How does a small protein hold a surface that is greasy in one spot, strongly positive in the next, and lined with polar side chains in between? Arsenate reductase from Moraxella atlantae poses that problem. Leucine and isoleucine ask for hydrophobic partners, while arginine and lysine ask for negative charge or for something to lie against their long side chains. The binder is a minibinder of 71 residues. All structures and outcomes here are computed, not measured in a laboratory.

Target sequence: MAAYQVYGIKNCTTVKNALAQLDASGANYEFTDFKKAGVDENLLRDWIAQAGLAKILNKNSLTWRRLSHDEQASADTLDGAVALMTAKPNLIKRPILQYTDGLIVGFDKAAYQQLV

Starting design: PPSFFDIVFNSPQLRILIRILLRISRRAERELRRERRRRRRRRRSRGARGLRRIIRILHRILDIIDERFIP

Computed backbone of the complex, before any changes:
């Protein structure tokens, strides 16, 4: 198993830039594309427990802005938020980099540079 | 230098385009609801099918922008 597990959407420019930085540093990673593999609900719940829903749920997305008021309100519960993000992966902040000692949500260049 | 996301997401041109696309999509959805009310006994009319196709295209464009540029 690779030292770093990276999750996101392959066509996303920010994800591509994150992977390019890992490639340049020689980091040992595996990439999982939400659009191909789907969203692992248990893993998503674990990310929310670690980082908080506010960091994981992508309220900047057009997908969020297009939701009805009732759909947005369903995200007020953990189960509702997970159901939305599982059905609509654009609602998940990306990339997510998971490793033994932590979780990095979004592409933080400085944090990525400190990885071994 | 600012990230590609910072440049693209904060671009005045992209923000204007997104705003226009959202407005057109909402107008099309409203018009579809009005068309459905006027033609309650007809499930499939030529006007409603055309409007649904336009809405699907607009939603696909919005999904592509979202997927590619809004992490």
């Amino acid at each position: 198993m690779a030292a770093y597990q990276v999750y996101g959407i392959k066509n996303c420019t920010t994800v591509k830039n994150a992977l390019a930085q890992l490639d340049a540093s020689g980091a040992n990673y595996e990439f999982t594309d939400f659009k191909k593999a789907g969203v692992d609900e248990n893993l998503l719940r674990d990310w929310i427990a670690q980082a908080g829903l506010a960091k994981i749920l992508n309220k900047n997305s057009l997908t969020w802005r297009r939701l009805s008021h009732d759909e947005q309100a369903s995200a007020d519960t953990l189960d509702g938020a997970v159901a939305l993000m599982t059905a609509k992966p654009n609602l998940i902040k990306r990339p997510i980099l998971q490793y033994t000692d932590g979780l990095i949500v979004g592409f933080d260049k400085a944090a990525y540079q400190q990885l071994v | 230098p600012p990230s590609f996301f910072d440049i693209v997401f904060n671009s005045p041109q992209l923000r204007i385009l997104i705003r226009i696309l959202l407005r057109i999509s909402r107008r099309a959805e409203r018009e579809l609801r009005r068309e459905r009310r006027r033609r309650r006994r007809r499930r499939r009319s030529r006007g409603a099918r055309g409007l649904r196709r336009i809405i699907r295209i607009l939603h696909r464009i919005l999904d592509i922008i979202d997927e590619r540029f809004i992490p």

On the target, I9 and L62 supply the greasy spots, K35, R65, R66 and R94 the positive charge, and T13, T14, N58 and N90 much of the polar lining. The binder meets them mainly with its second and third helices and the tail that follows. Each round changes the template, meaning the best design so far, and asks how the prediction responds.

## Round 1: R43P and E67D

What happens when loop residue R43 becomes proline and, on helix 3, E67 becomes the shorter acid aspartate?

Prediction: the double mutant is a better predicted binder, and both mutations enter the template. Position 43 has no steady target contact before or after. E67 packs on target I9 and bonds through its backbone to target R94. D67 keeps both contacts and adds a salt bridge with target K35 and a hydrogen bond to target N90. The acid's new pairing with a lysine probably helps, though this round alone cannot divide the credit.

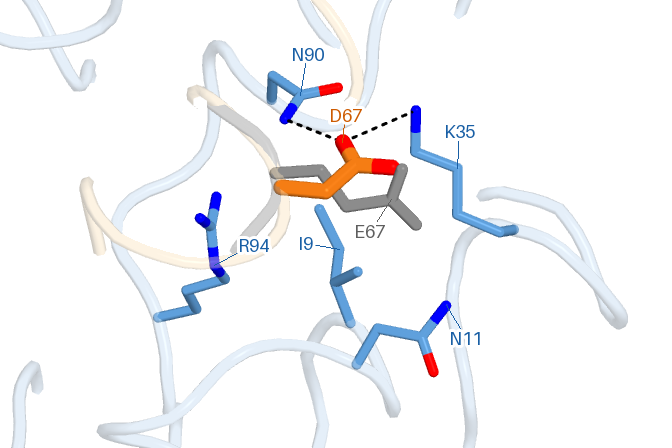
Close-up of the binder mutation E67D, with the old side chain gray, the new one orange, and target residues I9, N11, K35, N90 and R94 blue. Each close-up shows one of several predicted models, with close polar atoms joined by dashes; the description keeps to bonds found in a majority of the models.

## Round 2: L22A, D63H and F69Y

Can helix 2 give up a leucine at position 22 while helix 3 takes histidine at 63 and tyrosine at 69?

Prediction: this trio underperforms the template in silico, so none of it is kept. L22 packs on target R65 and R66, whereas A22 only grazes target L62. D63 loses its salt bridge with target R66, and H63 makes just slight contact with target K35 and N90. Position 69 stays at the edge of target T13 either way. New polar contacts from binder D6, E29 and H59 do not rescue the design. Losing both a large greasy side chain and an acid beside arginines is a likely cause, but the three mutations are not separated.

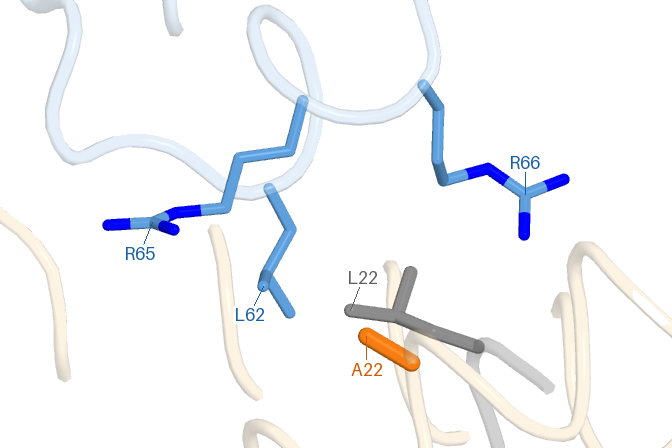
Close-up of the binder mutation L22A, with target residues L62, R65 and R66.

## Round 3: E35L

What if E35, on helix 2 and away from the target, becomes leucine?

Prediction: the complex is expected to be a stronger one, and E35L joins the template. Neither side chain has a steady target contact, so the interface does not explain the gain. An effect on the binder's own fold is possible, but the contacts cannot show it.

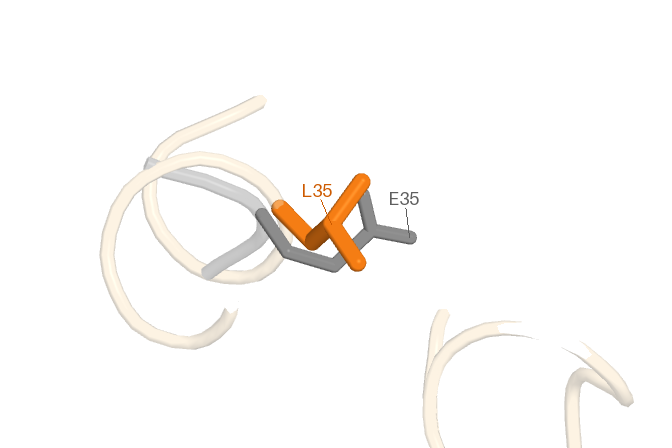
Close-up of the binder mutation E35L, where no target residue is close enough to be drawn.

## Round 4: D67E

Position 67 now holds aspartate. Does it matter if glutamate returns, with the same charge on a longer side chain?

Prediction: yes, the modelled interface deteriorates, and D67 stays. E67 still packs on target I9 and keeps the backbone bond to target R94, and it gains a hydrogen bond to target N11. It loses the salt bridge with target K35 and its bond to target N90, although neighboring D66 now bonds to N90. Since the charge is unchanged, side-chain length appears to matter here.

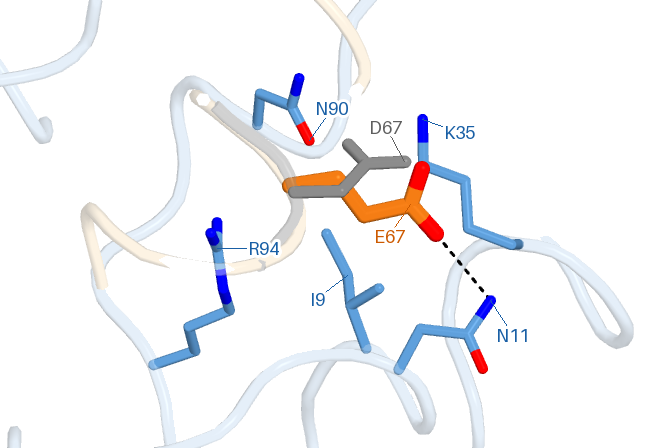
Close-up of the binder mutation D67E, with target residues I9, N11, K35, N90 and R94.

## Round 5: S25H and R68K

Could a histidine at position 25 of helix 2 find a partner while R68, late in helix 3, becomes lysine?

Prediction: the pair makes a poorer predicted binder, and the template is unchanged. S25 has no steady contact, and H25 only brushes target R66. K68 keeps the backbone pairing of R68 with target T13 and adds another backbone bond there, but it also sits near target K16, another positive charge. None of this clearly accounts for the drop.

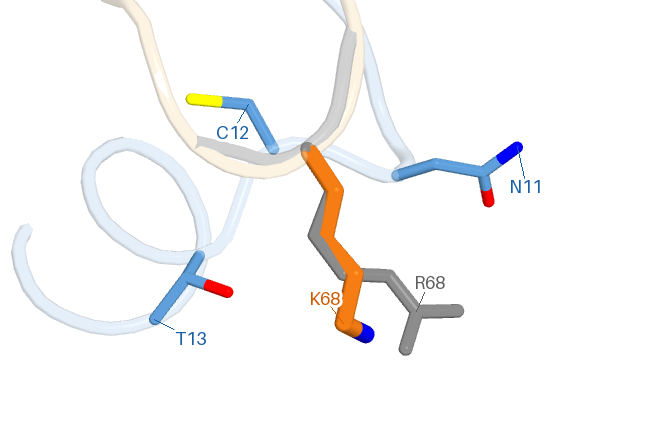
Close-up of the binder mutation R68K, with target residues N11, C12 and T13.

## Round 6: I18M, I65L and D66L

How does the site respond when I18 on helix 2 becomes methionine and helix 3 takes leucine at both 65 and 66?

Prediction: the mutations are predicted to destabilize the complex severely, and all three are dropped. In the template, I18 and I65 pack on target L62. D66 packs on target S61, L62 and N90 and forms hydrogen bonds with L62, T63 and R94. In the mutant, the model finds no reliable placement for the binder, so its new contacts cannot be read. Swapping an acid rich in hydrogen bonds for a greasy residue is a plausible culprit, but the other two changes may contribute.

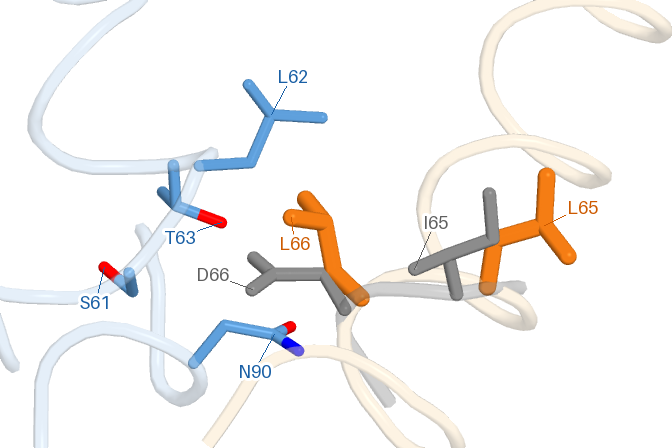
Close-up of the binder mutations D66L and I65L, with target residues S61, L62, T63 and N90.

## Round 7: R68K

What does the lysine at 68 do on its own?

Prediction: almost nothing, as the mutant is on a par with the template, which keeps R68. The backbone pairing with target T13 survives, and K68 adds a second backbone bond to it. Both side chains are positive and the listed contacts run through the backbone, which may be why the exchange is tolerated.

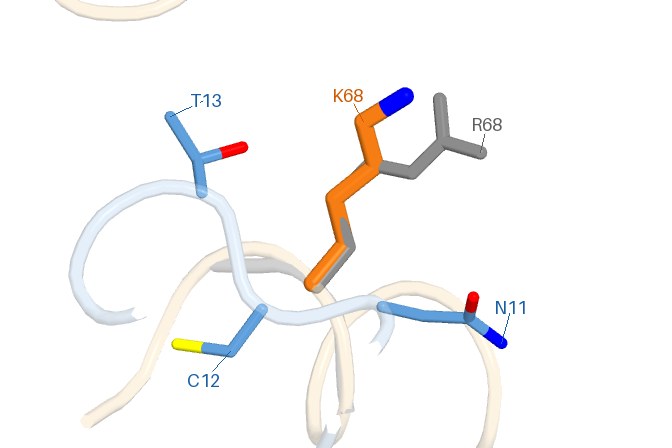
Close-up of the binder mutation R68K made alone, with target residues N11, C12 and T13.

## Round 8: S25H, H59N and R68K

Take the pair from round 5 and add asparagine in place of H59 on helix 3. Does the third mutation alter the verdict?

Prediction: it does, and the triple mutant outperforms the template in silico, so all three mutations are carried forward. H25 now packs firmly on target R66. H59 packed on that same arginine, while N59 forms hydrogen bonds to it through both side chain and backbone. L22 also packs on target R65, and K68 keeps its bonds to target T13. Only H59N separates this design from the poorer one in round 5, so asparagine seems to help in this setting, perhaps because its polar side chain suits R66.

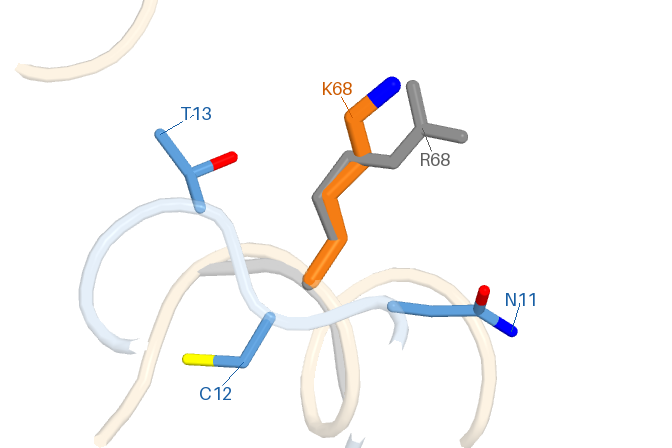
Close-up of the binder mutation R68K in the triple mutant, with target residues N11, C12 and T13.

## Round 9: P71Q

Can the last residue, P71, do more as a glutamine?

Prediction: the modelled interface neither improves nor deteriorates noticeably, and P71 stays. Q71 keeps the packing on target T14 and R94 and the backbone bond to target N58. It adds a hydrogen bond to T14 and a backbone pairing with R94, while K68 loses a backbone bond to target T13. The polar gains may simply be offset.

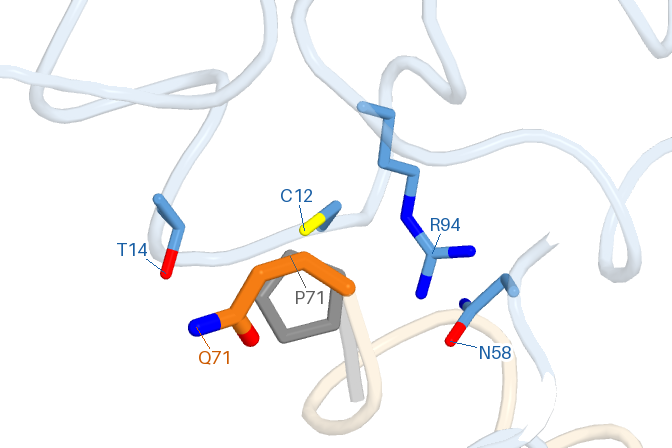
Close-up of the binder mutation P71Q, with target residues C12, T14, N58 and R94.

## Round 10: D6E, R19Q and P71D

What if the tail ends in an acid, with D6 lengthened to glutamate on helix 1 and R19 made neutral on helix 2?

Prediction: this is about as good a predicted binder as the template, which stands. E6 still grazes target T13 but no longer reaches target N17, and position 19 has no steady contact in either form. D71 keeps the contacts of P71 and adds bonds to target T14, K93 and R94. K68 drifts near target K16. An acid beside basic residues looks acceptable, but it brings no predicted gain here.

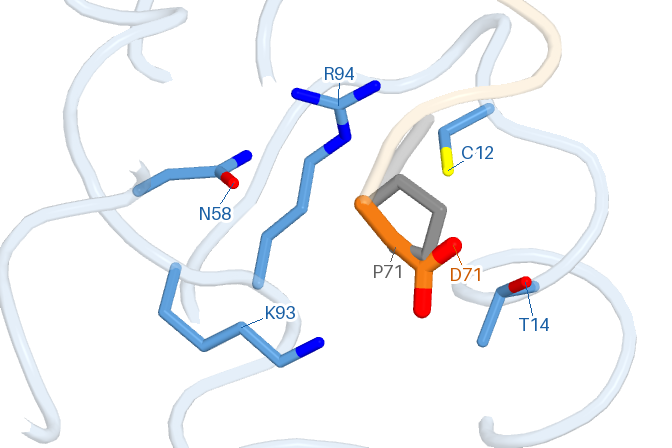
Close-up of the binder mutation P71D, with target residues C12, T14, N58, K93 and R94.

## Round 11: L62I

Binder L62, on helix 3, becomes isoleucine, which is equally greasy but differently branched. Is that a harmless swap?

Prediction: no, it is expected to be a far weaker binder, and L62 remains. Yet the contacts look the same, since both residues pack on target L62 and R66. They do not explain the loss, which suggests that greasiness alone is not enough at this position.

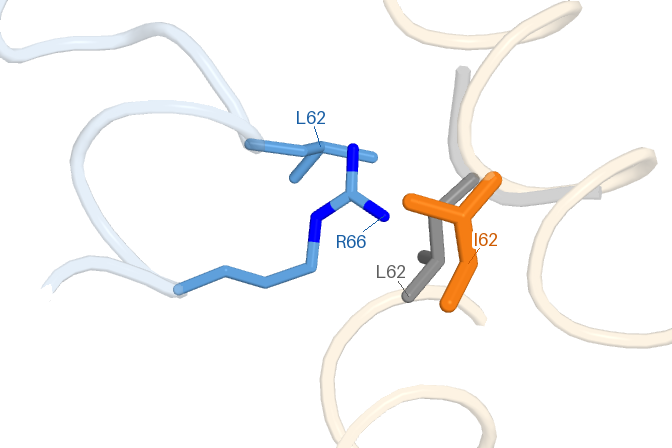
Close-up of the binder mutation L62I, with target residues L62 and R66.

## Round 12: D67R

What if the charge at position 67 is reversed?

Prediction: the mutant is predicted to destabilize the complex, and D67 is retained. R67 still packs on target I9 and keeps the backbone bond to target R94, but the salt bridge with target K35 and the bond to target N90 disappear. R67 now lies against K35, where two positive charges probably repel.

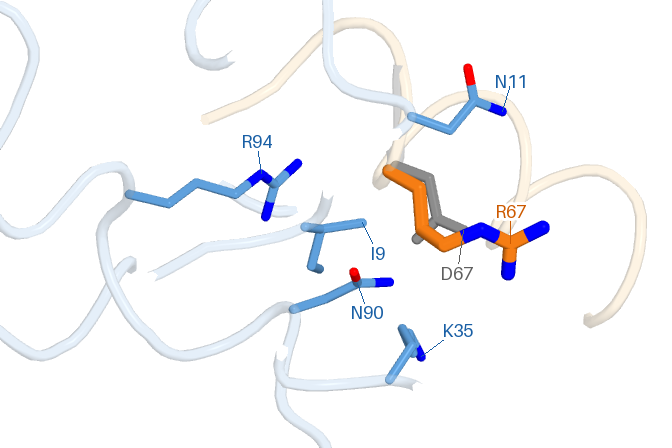
Close-up of the binder mutation D67R, with target residues I9, N11, K35, N90 and R94.

## Round 13: E29A and F69Y

Does trimming E29 on helix 2 to alanine, with tyrosine at position 69, register at all?

Prediction: barely, for the design matches the template in silico and replaces nothing. Position 29 has no steady target contact before or after, and position 69 just skims target T13 in both forms. With so little contact at stake, a flat result is unsurprising.

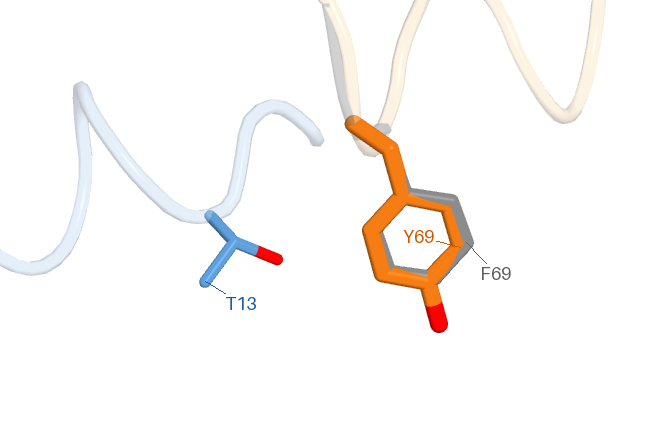
Close-up of the binder mutation F69Y, with target residue T13.

## Round 14: L62T and D67Q

Can polar, uncharged side chains stand in for both L62 and D67?

Prediction: the modelled interface deteriorates sharply, and both originals stay. T62 still packs on target L62 but trades its packing on target R66 for a hydrogen bond. Q67 packs on target I9 and K35 but loses the salt bridge with K35 and the bond to target N90. Less greasy surface and a missing negative charge probably both cost something, in shares this round cannot reveal.

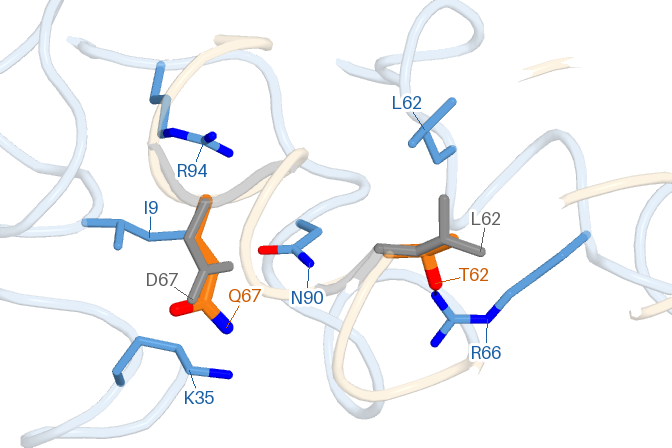
Close-up of the binder mutations D67Q and L62T, with target residues I9, K35, L62, R66, N90 and R94.

## Round 15: L62V and D67T

Perhaps valine keeps enough grease at 62 while threonine serves at 67?

Prediction: the double mutant is a far poorer predicted binder, and the template holds. V62 still packs on target L62 and R66. T67 leaves target I9 for N11 and replaces the salt bridge with target K35 by a hydrogen bond. D63 shifts its salt bridge from target R66 to K35, and E29 pairs with R66 instead. The lost charge at 67 is a likely part of the problem, but the two mutations remain entangled.

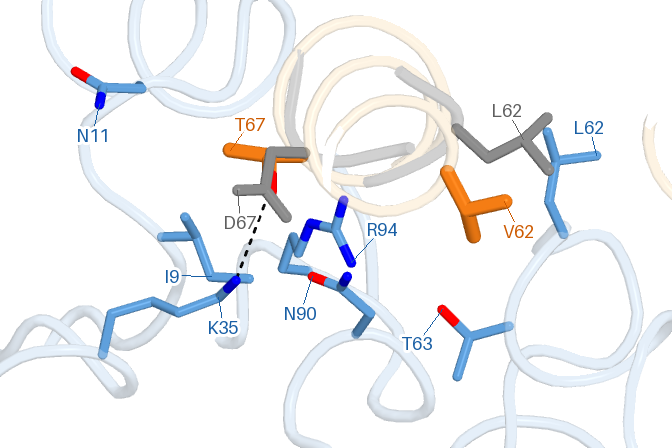
Close-up of the binder mutations D67T and L62V, with target residues I9, N11, K35, L62, T63, N90 and R94.

## Round 16: D63S and D67Q

What if helix 3 gives up two of its acids at once?

Prediction: the complex is expected to be much weaker, and both aspartates are kept. D63 forms a salt bridge with target R66, whereas S63 only skims R66 and target N90. Q67 again packs on target I9 and K35 without the salt bridge. Removing two negative charges from a positive surface is the likely cost.

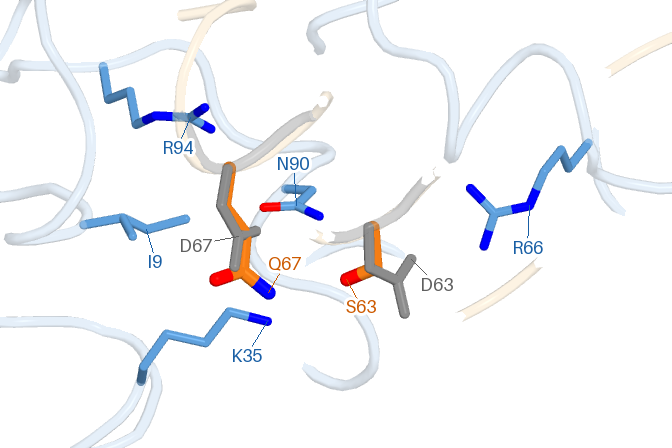
Close-up of the binder mutations D67Q and D63S, with target residues I9, K35, R66, N90 and R94.

## Round 17: I65V, D66E and P71L

Can helix 3 take a smaller greasy residue at 65 and a longer acid at 66 while the tail ends in leucine?

Prediction: the trio underperforms the template in silico and is set aside. E66 keeps the hydrogen bonds of D66 and even adds a salt bridge with target R66. V65, however, no longer packs on target L62, and L71 loses every steady contact that P71 has. Binder L62 and I70 also lose packing. The smaller valine may fall short of its partner, but the blame cannot be assigned to one mutation.

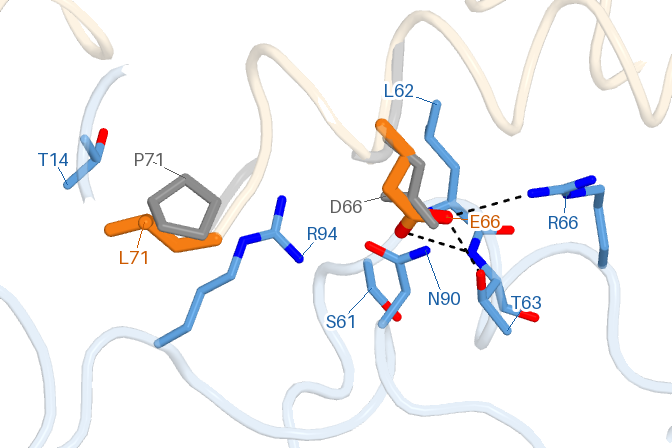
Close-up of the binder mutations D66E and P71L, with target residues T14, S61, L62, T63, R66, N90 and R94.

## What the site asks for

The best design is the one from round 8, carrying S25H, E35L, R43P, H59N, E67D and R68K. It is a far better predicted binder than the starting design.

Final design: PPSFFDIVFNSPQLRILIRILLRIHRRAERELRRLRRRRRRRPRSRGARGLRRIIRILNRILDIIDDKFIP

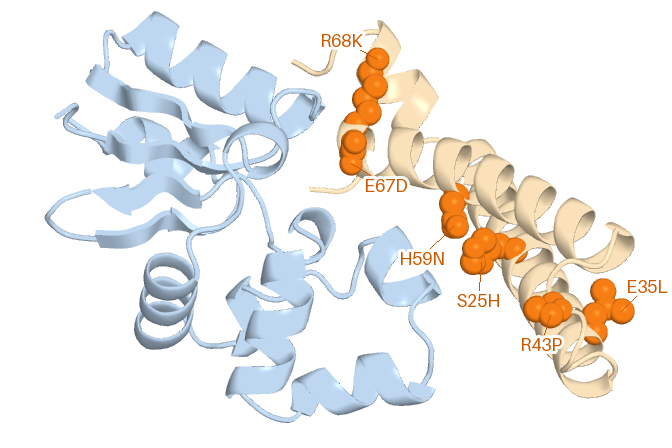
The whole final complex, with the target pale blue, the binder pale orange, and the side chains that differ from the starting design shown as orange spheres.

What do the predictions favor against this target? Above all, a third helix that offers acids and grease in the right places. Position 67 favors aspartate, which pairs with target K35 and N90. Glutamate and arginine each do worse alone, and glutamine and threonine appear only in poor combinations. D63, facing target R66, and D66, bonding around target L62 and T63, also look worth keeping, though their replacements were always tested alongside other mutations.

Greasy side chains belong around target L62. Binder L62 is the most sensitive of them, since even isoleucine is predicted to be much worse, for reasons the contacts do not show. I18, L22 and I65 seem to deserve similar care, with less certainty.

Around target R66, histidine at 25 and asparagine at 59 work together with lysine at 68, which is neutral by itself. The tail tolerates proline or glutamine at 71, and apparently aspartate, while leucine appears only in a poorer trio. The predictions advise against placing positive charge beside K35, removing acids from helix 3, or assuming that similar side chains are interchangeable. E35L adds a caution: a mutation far from the target can also improve the prediction, and the contacts will not say why.